# Recognition of a bacterial isochorismatase-like protein by a nanobody

Target, a bacterial isochorismatase-like domain-containing protein: MKVLVVDIQKGITNESLYNYREFMNNTSAIVSKARQNGVEVIYIQHDDGPGTGFSVGDNDFEIADYIAPYPSEKIFIKNKNSCFSNSDFINYVKDEDILIIIGLQTNFCIDATVRSAFERGYRVFVPNNANSTFDNDYMDRETTYRYYNEMMWQGRYAECISIEDTLKLIEQ

Starting nanobody, numbered sequentially along the chain: QVQLVETGGGLVQPGGSLRLSCTASGFTVSDYAMTWYRQAPGKQRELVAVIYKFEGARNYTDSVRGRFTISRDNTKNMVYLQMNSLKPEDTAVYYCNVYDTDSWGQGTQVTVSS

Folding the sequences together gives this model.
């Protein structure tokens, strides 16, 4: 069992996110519980490439301070939506059965990663209010969040579970 | 030929709203990080807002967060800045640009005054 912290980076971690305070609290609680119970926490950062403002060397690329990795925790970098676009990450998790996926954004990298993990045979868990997104041109952030968590993923690609059930799962 | 044209500026009272538009030609706005900058008289040009290529993620300078919204319309190849709750301190020439470029257009003047 591993916890994947996807793209919680300074440039996109702000009060414009759906349910921002609850998101921060839930992601922090999941990471803390994982560390206490010997469940590995793996970080993924998205890199848009040099000169974009969202790349290695840019402040906005850095993992948000509130959830900063321990020095011993693995960090993978990707330049596509799915975490499974990184071959080193694929190899690192190949023997795992359960992935708990948290991070940003619901309708982009989280969706791509959830679907990819499911098709690769992982049992995928998506904790409540541990992914988030912004308003977009078609849907507001709440509608977008609920579309994916309550309709698209639940029972199709993932088990979308409460924060309490997530913490119980990590303790097992 | 790459071209960016800013429009929608004007005179507005404090607490008012304006929507700035940036019309792009010669490239696709969704392929780049797009920015709004502003320059007040006697000050250096400052970043106001960015919309990244990555997932349309958005960020703002602290003084405008919660009041301004950057967006883009990929079908019209346009970038917008919705400015609400305007303050006299927001008075500046506003520029649309591709992130990390040194080529600037004419901009559009925003004046917030009673």
């Amino acid at each position: 069992m591993k916890v994947l912290v996807v793209d919680i980076q300074k440039g996109i971690t702000n009060e414009s996110l759906y349910n921002y305070r609850e998101f921060m609290n839930n992601t922090s609680a999941i990471v803390s519980k994982a560390r206490q119970n010997g469940v590995e926490v793996i970080y993924i950062q998205h890199d848009d490439g040099p000169g974009t403002g969202f790349s290695v060397g840019d402040n906005d690329f850095e993992i948000a301070d509130y959830i900063a990795p321990y020095p011993s925790e693995k960090i993978f970098i990707k330049n596509k939506n799915s975490c499974f676009s990184n071959s080193d990450f694929i190899n690192y998790v190949k023997d795992e059965d359960i992935l708990i996926i948290i991070g940003l954004q619901t309708n982009f990298c989280i969706d791509a990663t959830v679907r990819s993990a499911f098709e690769r045979g992982y049992r995928v868990f998506v904790p409540n209010n541990a992914n988030s997104t912004f308003d977009n041109d078609y849907m507001d952030r709440e509608t977008t969040y609920r579309y994916y968590n309550e309709m698209m993923w639940q029972g199709r690609y993932a088990e979308c579970i409460s924060i309490e059930d997530t913490l119980k799962l990590i303790e097992q | 030929q790459v071209q960016l044209v800013e429009t929608g500026g004007g005179l507005v009272q404090p607490g008012g709203s304006l929507r700035l538009s940036c019309t792009a030609s010669g490239f696709t706005v969704s392929d780049y990080a797009m920015t709004w900058y502003r320059q007040a008289p006697g000050k250096q040009r400052e970043l106001v807002a960015v919309i990244y290529k990555f997932e349309g993620a958005r960020n703002y300078t602290d003084s405008v967060r919660g009041r301004f919204t950057i967006s883009r319309d990929n079908t019209k190849n346009m970038v917008y800045l919705q400015m609400n709750s305007l303050k006299p301190e927001d008075t500046a020439v506003y520029y649309c640009n591709v992130y990390d470029t040194d080529s600037w257009g004419q901009g559009t003047q925003v004046t917030v005054s009673s």

All structures and outcomes described here were computed, and no affinity was measured.

## The CDR2 loop and CDR3 position 99

The first mutant combined K53V and F54K. Binder K53 had grazed target D48, while binder F54 had packed against target D7, H46, D48, F54 and C109. Predicted affinity fell, and the starting design remained the baseline. No reliable pose emerged, perhaps because lysine put a charge where a hydrophobic ring had been, although K53V may also have contributed.

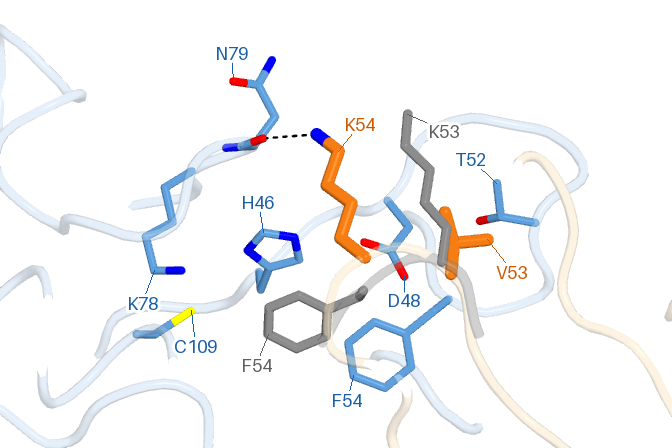
F54K and K53V near target H46, D48, F54 and C109, with old side chains gray, new ones orange and target residues blue. Throughout, dashed lines are the polar contacts of just the one model drawn; the text goes by what most predictions agree on, which may be fewer bonds.

Y32T and Y99K replaced two binder tyrosines. Y32 had no lasting contact, and Y99 had rested on target T52 and G53. Predicted affinity rose, making this mutant the baseline. T32 still lacked a steady partner, but K99 formed a salt bridge with target D60, and binder R58 gained another with target D137. Better charge pairing is a plausible cause, though neither mutation was tested alone.

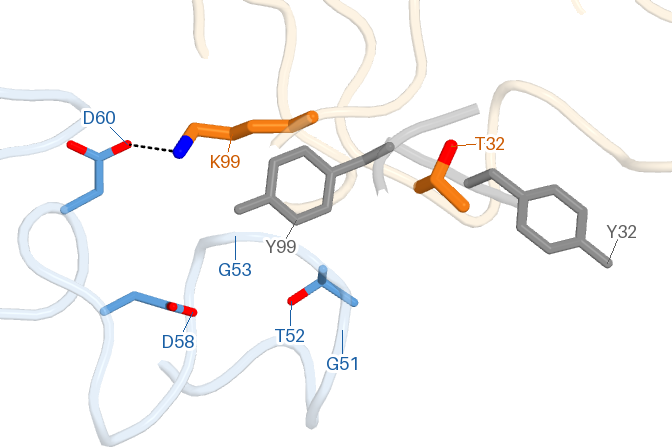
Y99K and Y32T near target T52, G53, D58 and D60.

F54Y added a hydroxyl to the ring lying against target H46 and F54. It came with E55P, which removed a glutamate that hydrogen-bonded to target Q105 and the C109 backbone and packed on F108. Predicted binding was reduced, with no dependable pose. Proline cannot make those side-chain bonds and restricts the backbone, while the hydroxyl may have crowded its neighbors.

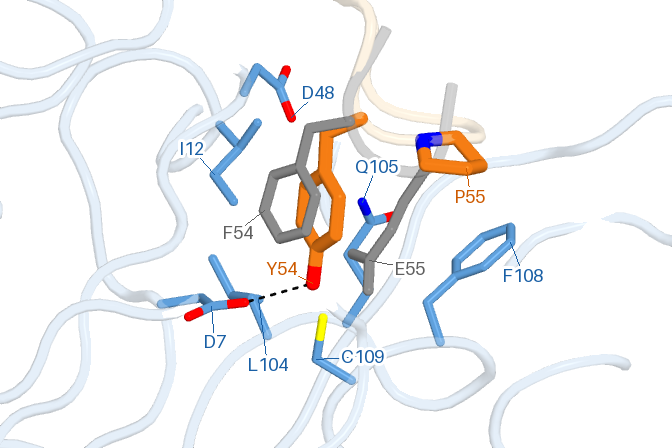
F54Y and E55P near target D7, I12, Q105, F108 and C109.

Y52A truncated a binder tyrosine that had packed on target G11, I12, F54 and D60 and hydrogen-bonded to D60. Predicted affinity fell sharply, and the nanobody had no convincing placement. A methyl group presumably could replace neither the broad ring surface nor its polar tip.

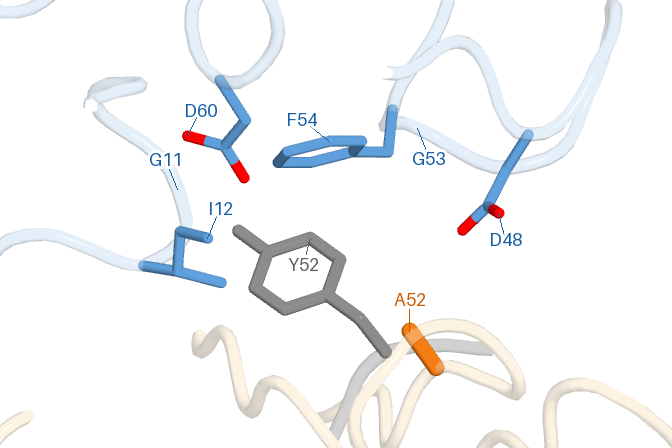
Y52A near target G11, I12, F54 and D60.

The next mutant paired E55M with N59H. Binder E55 had bonded to target Q105 and C109, despite lying near the like charge of D7, and binder N59 had hydrogen-bonded to target N14. A large decrease in predicted affinity followed, without a trustworthy pose. Lost hydrogen bonds at either position may have outweighed any relief of repulsion.

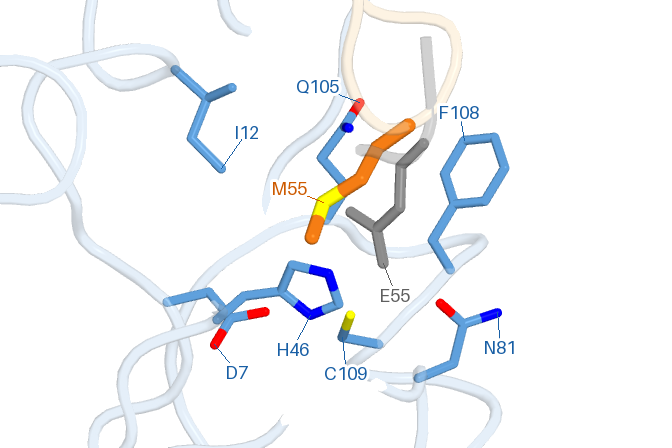
E55M near target D7, Q105, F108 and C109.

## CDR1, CDR2 and the target segment from H46 to F54

A33G removed a methyl group that had brushed target T52, and F54I replaced the ring packed against target D7, I12, H46, F54 and C109. Predicted affinity increased, and both mutations entered the baseline. G33 made a backbone-to-backbone hydrogen bond with target T52, and binder T32 gained a bond to the target G51 backbone. I54 packed on target I12, H46, D48 and F54, retaining the backbone bond to D48. The smaller residues may together have let CDR1 settle closer.

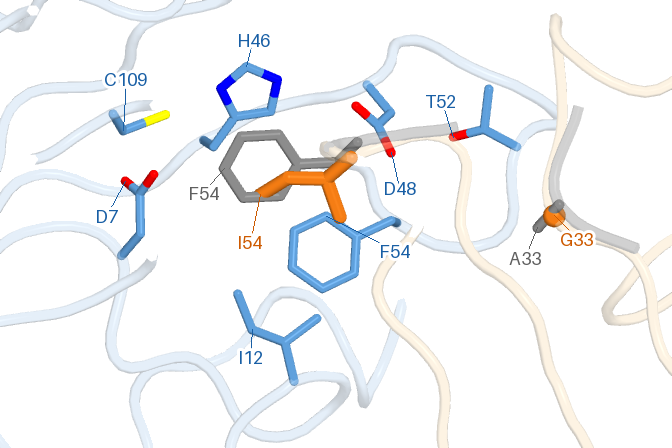
F54I and A33G near target I12, H46, D48, T52 and F54.

Y52W was combined with E55P. Binder Y52 now hydrogen-bonded to the target G11 backbone as well as D60, while E55 still engaged target Q105 and C109. Predicted binding was greatly reduced, and the pose was uncertain. Tryptophan is bulkier and lacks the hydroxyl, but the proline could also have been responsible.

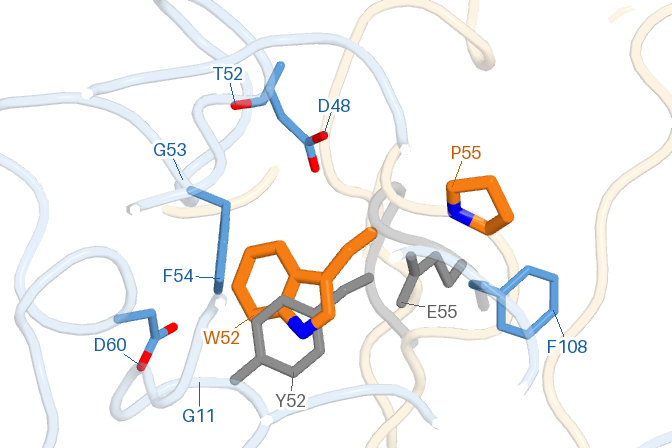
Y52W and E55P near target G11, F54, D60 and F108.

Y52F removed the hydroxyl from the ring between target G11 and D60, while R58G removed the arginine paired with target D137. Predicted affinity fell steeply. F52 kept the packing but lost both hydrogen bonds, G58 made only glancing contacts, and the CDR1 bonds to target G51 and T52 disappeared. Ring packing alone may have been insufficient, although glycine could also have loosened the loop.

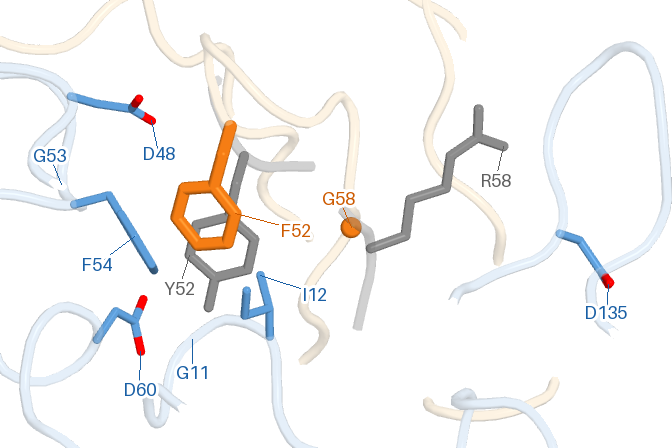
Y52F and R58G near target G11, I12, F54, D60 and D135.

K53N shortened a lysine that packed on target D48 and hydrogen-bonded to its backbone. This single mutation caused a large fall in predicted affinity. N53 still touched D48, but the hydrogen bond vanished, along with both CDR1 bonds. The lysine's reach probably helped hold the two loops against this segment, and its charge suited the acidic surroundings.

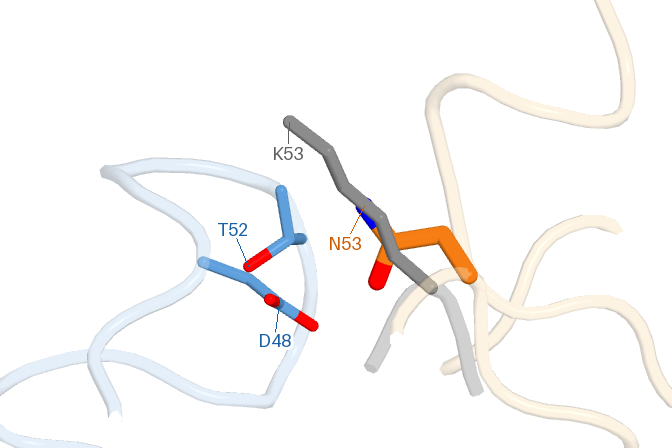
K53N near target D48 and T52.

I54M put a flexible chain in place of the branched one touching target I12, H46, D48 and F54. Predicted binding was essentially unchanged, and the baseline kept isoleucine. M54 exchanged packing on D48 for packing on D7 and preserved the backbone bond, suggesting that this pocket tolerated different hydrophobic shapes.

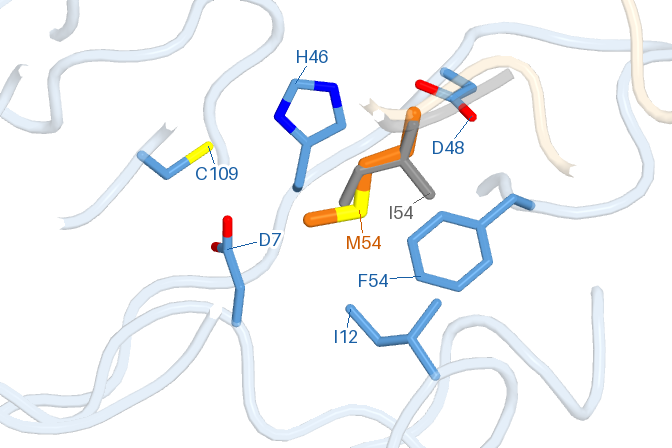
I54M near target D7, I12, H46, D48 and F54.

In CDR1, D31Q altered a residue that only skimmed target T52, and T32S altered the one bonded to the target G51 backbone. Predicted affinity decreased markedly. Q31 remained peripheral, S32 had no stable contact, and binder G33 lost its bond to target T52. Threonine's methyl group may have oriented the hydroxyl, though an effect of D31Q cannot be excluded.

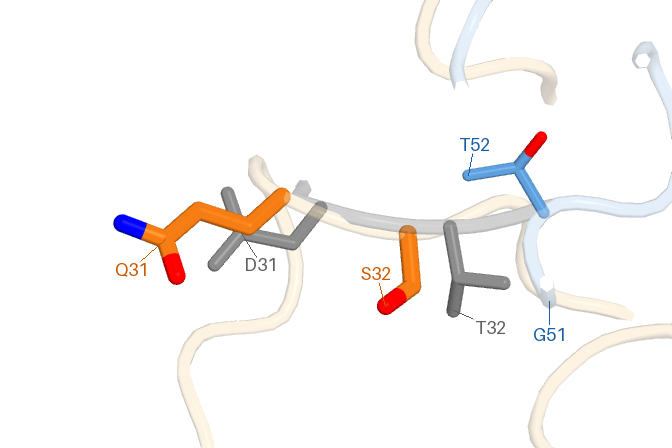
T32S and D31Q near target G51 and T52.

## The target surfaces around D60, Q105 and F134

Y52R and E55F replaced the tyrosine bonded to target G11 and D60 and the glutamate bonded to target Q105 and C109. Predicted affinity fell substantially, and no credible pose was found. Arginine might in principle have paired with D60, but it probably fitted the ring's site poorly, and phenylalanine offered no side-chain hydrogen bonds.

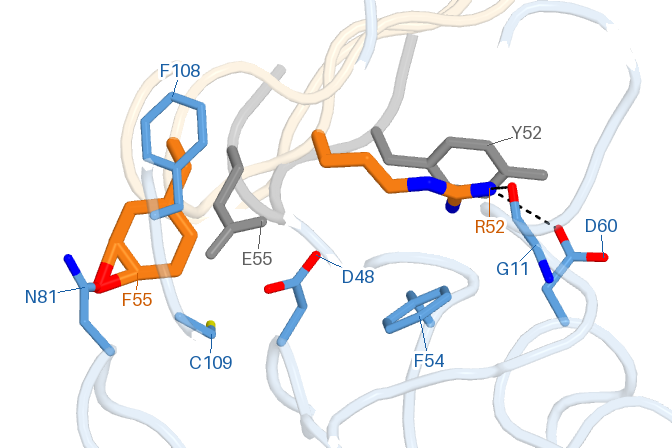
Y52R and E55F near target G11, F54, D60, F108 and C109.

R58V exchanged the arginine salt-bridged to target D137 for a small, branched residue. Predicted affinity rose sharply, and this mutant became the baseline. V58 packed on target F134, and its backbone hydrogen-bonded to target N14. Nonpolar packing and a well-placed backbone were apparently worth more than the ion pair, which may have been weakened by water.

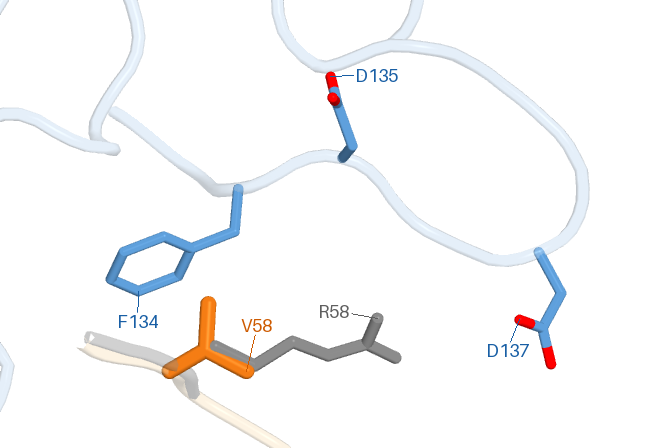
R58V near target F134, D135 and D137.

E55M was next paired with K99Q, changing both the partner of target Q105 and C109 and the lysine salt-bridged to target D60. Predicted binding was strongly reduced. M55 touched only target F108, and Q99 only target G53. Both new side chains retained some packing but lost their polar interactions, so either could have caused the decline.

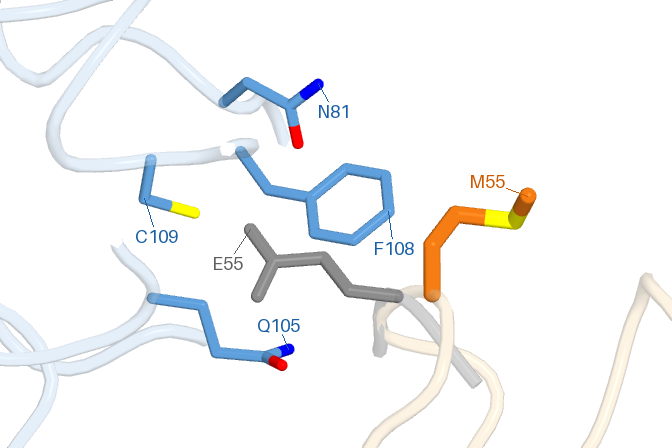
E55M near target N81, Q105, F108 and C109.

Y52E substituted an acid for the ring that packed on target I12 and F54 and bonded to G11 and D60. The fall in predicted affinity was large. E52 lost those contacts and lay close to the negative charge of D60. Binder R65 gained a salt bridge with target E15, but this evidently did not offset the lost packing and likely repulsion.

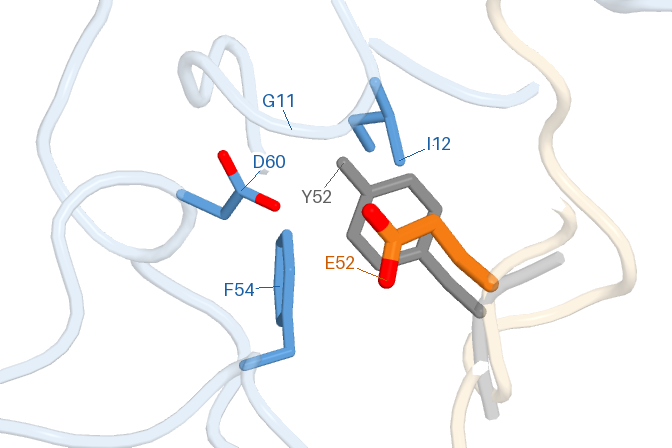
Y52E near target G11, I12, F54 and D60.

D31S changed the residue at the fringe of target T52, and K99H replaced the lysine paired with target D60. Predicted affinity decreased, leaving the baseline in place. S31 still made little contact, while H99 packed on target T52 and G53 and hydrogen-bonded to D58. A shorter, mostly neutral histidine was probably an incomplete substitute for the salt bridge, although the two mutations were not separated.

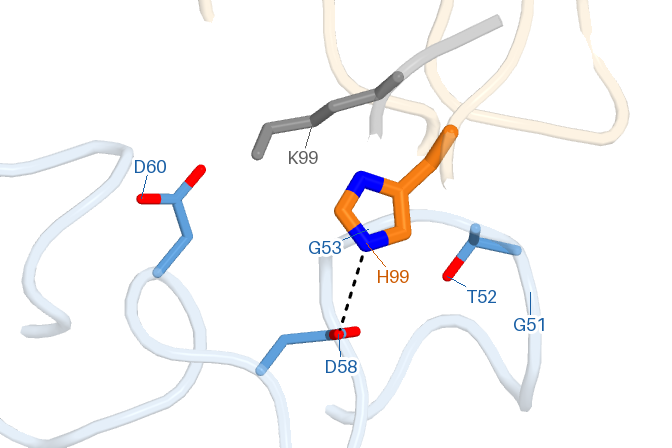
K99H near target T52, G53, D58 and D60.

## The assembled interface

The best design carried Y32T, A33G, F54I, R58V and Y99K. Its modelled interface was well defined, and its predicted affinity was far higher than that of the starting nanobody.

Final sequence: QVQLVETGGGLVQPGGSLRLSCTASGFTVSDTGMTWYRQAPGKQRELVAVIYKIEGAVNYTDSVRGRFTISRDNTKNMVYLQMNSLKPEDTAVYYCNVKDTDSWGQGTQVTVSS

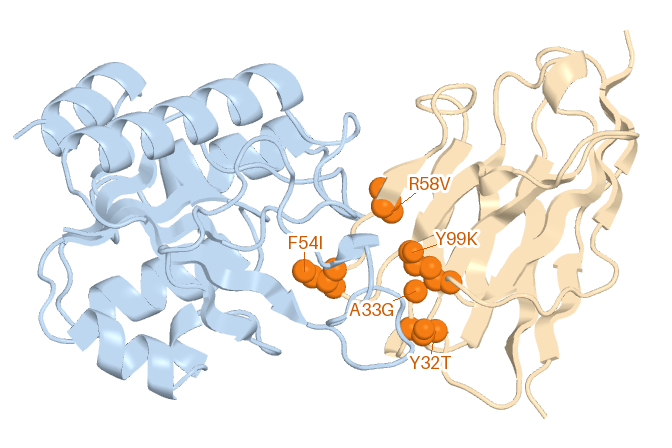
The final complex, with the target pale blue, the binder pale orange and side chains that differ from the start shown as orange spheres.

CDR2 carried most of the interface. The predictions favored tyrosine at binder position 52, for packing and hydrogen bonds to target G11 and D60, and lysine at 53, against target D48. They favored isoleucine or methionine at 54, beside target H46 and F54, and valine at 58, against target F134.

Other preferences rested on paired mutations and were less certain: glutamate at binder position 55 for target Q105 and C109, lysine at 99 for target D60, and threonine and glycine at 32 and 33 for the target backbone at G51 and T52. The predictions argued against truncating Y52, placing an acid there beside target D60, shortening K53, or giving up the polar contacts of E55 and K99.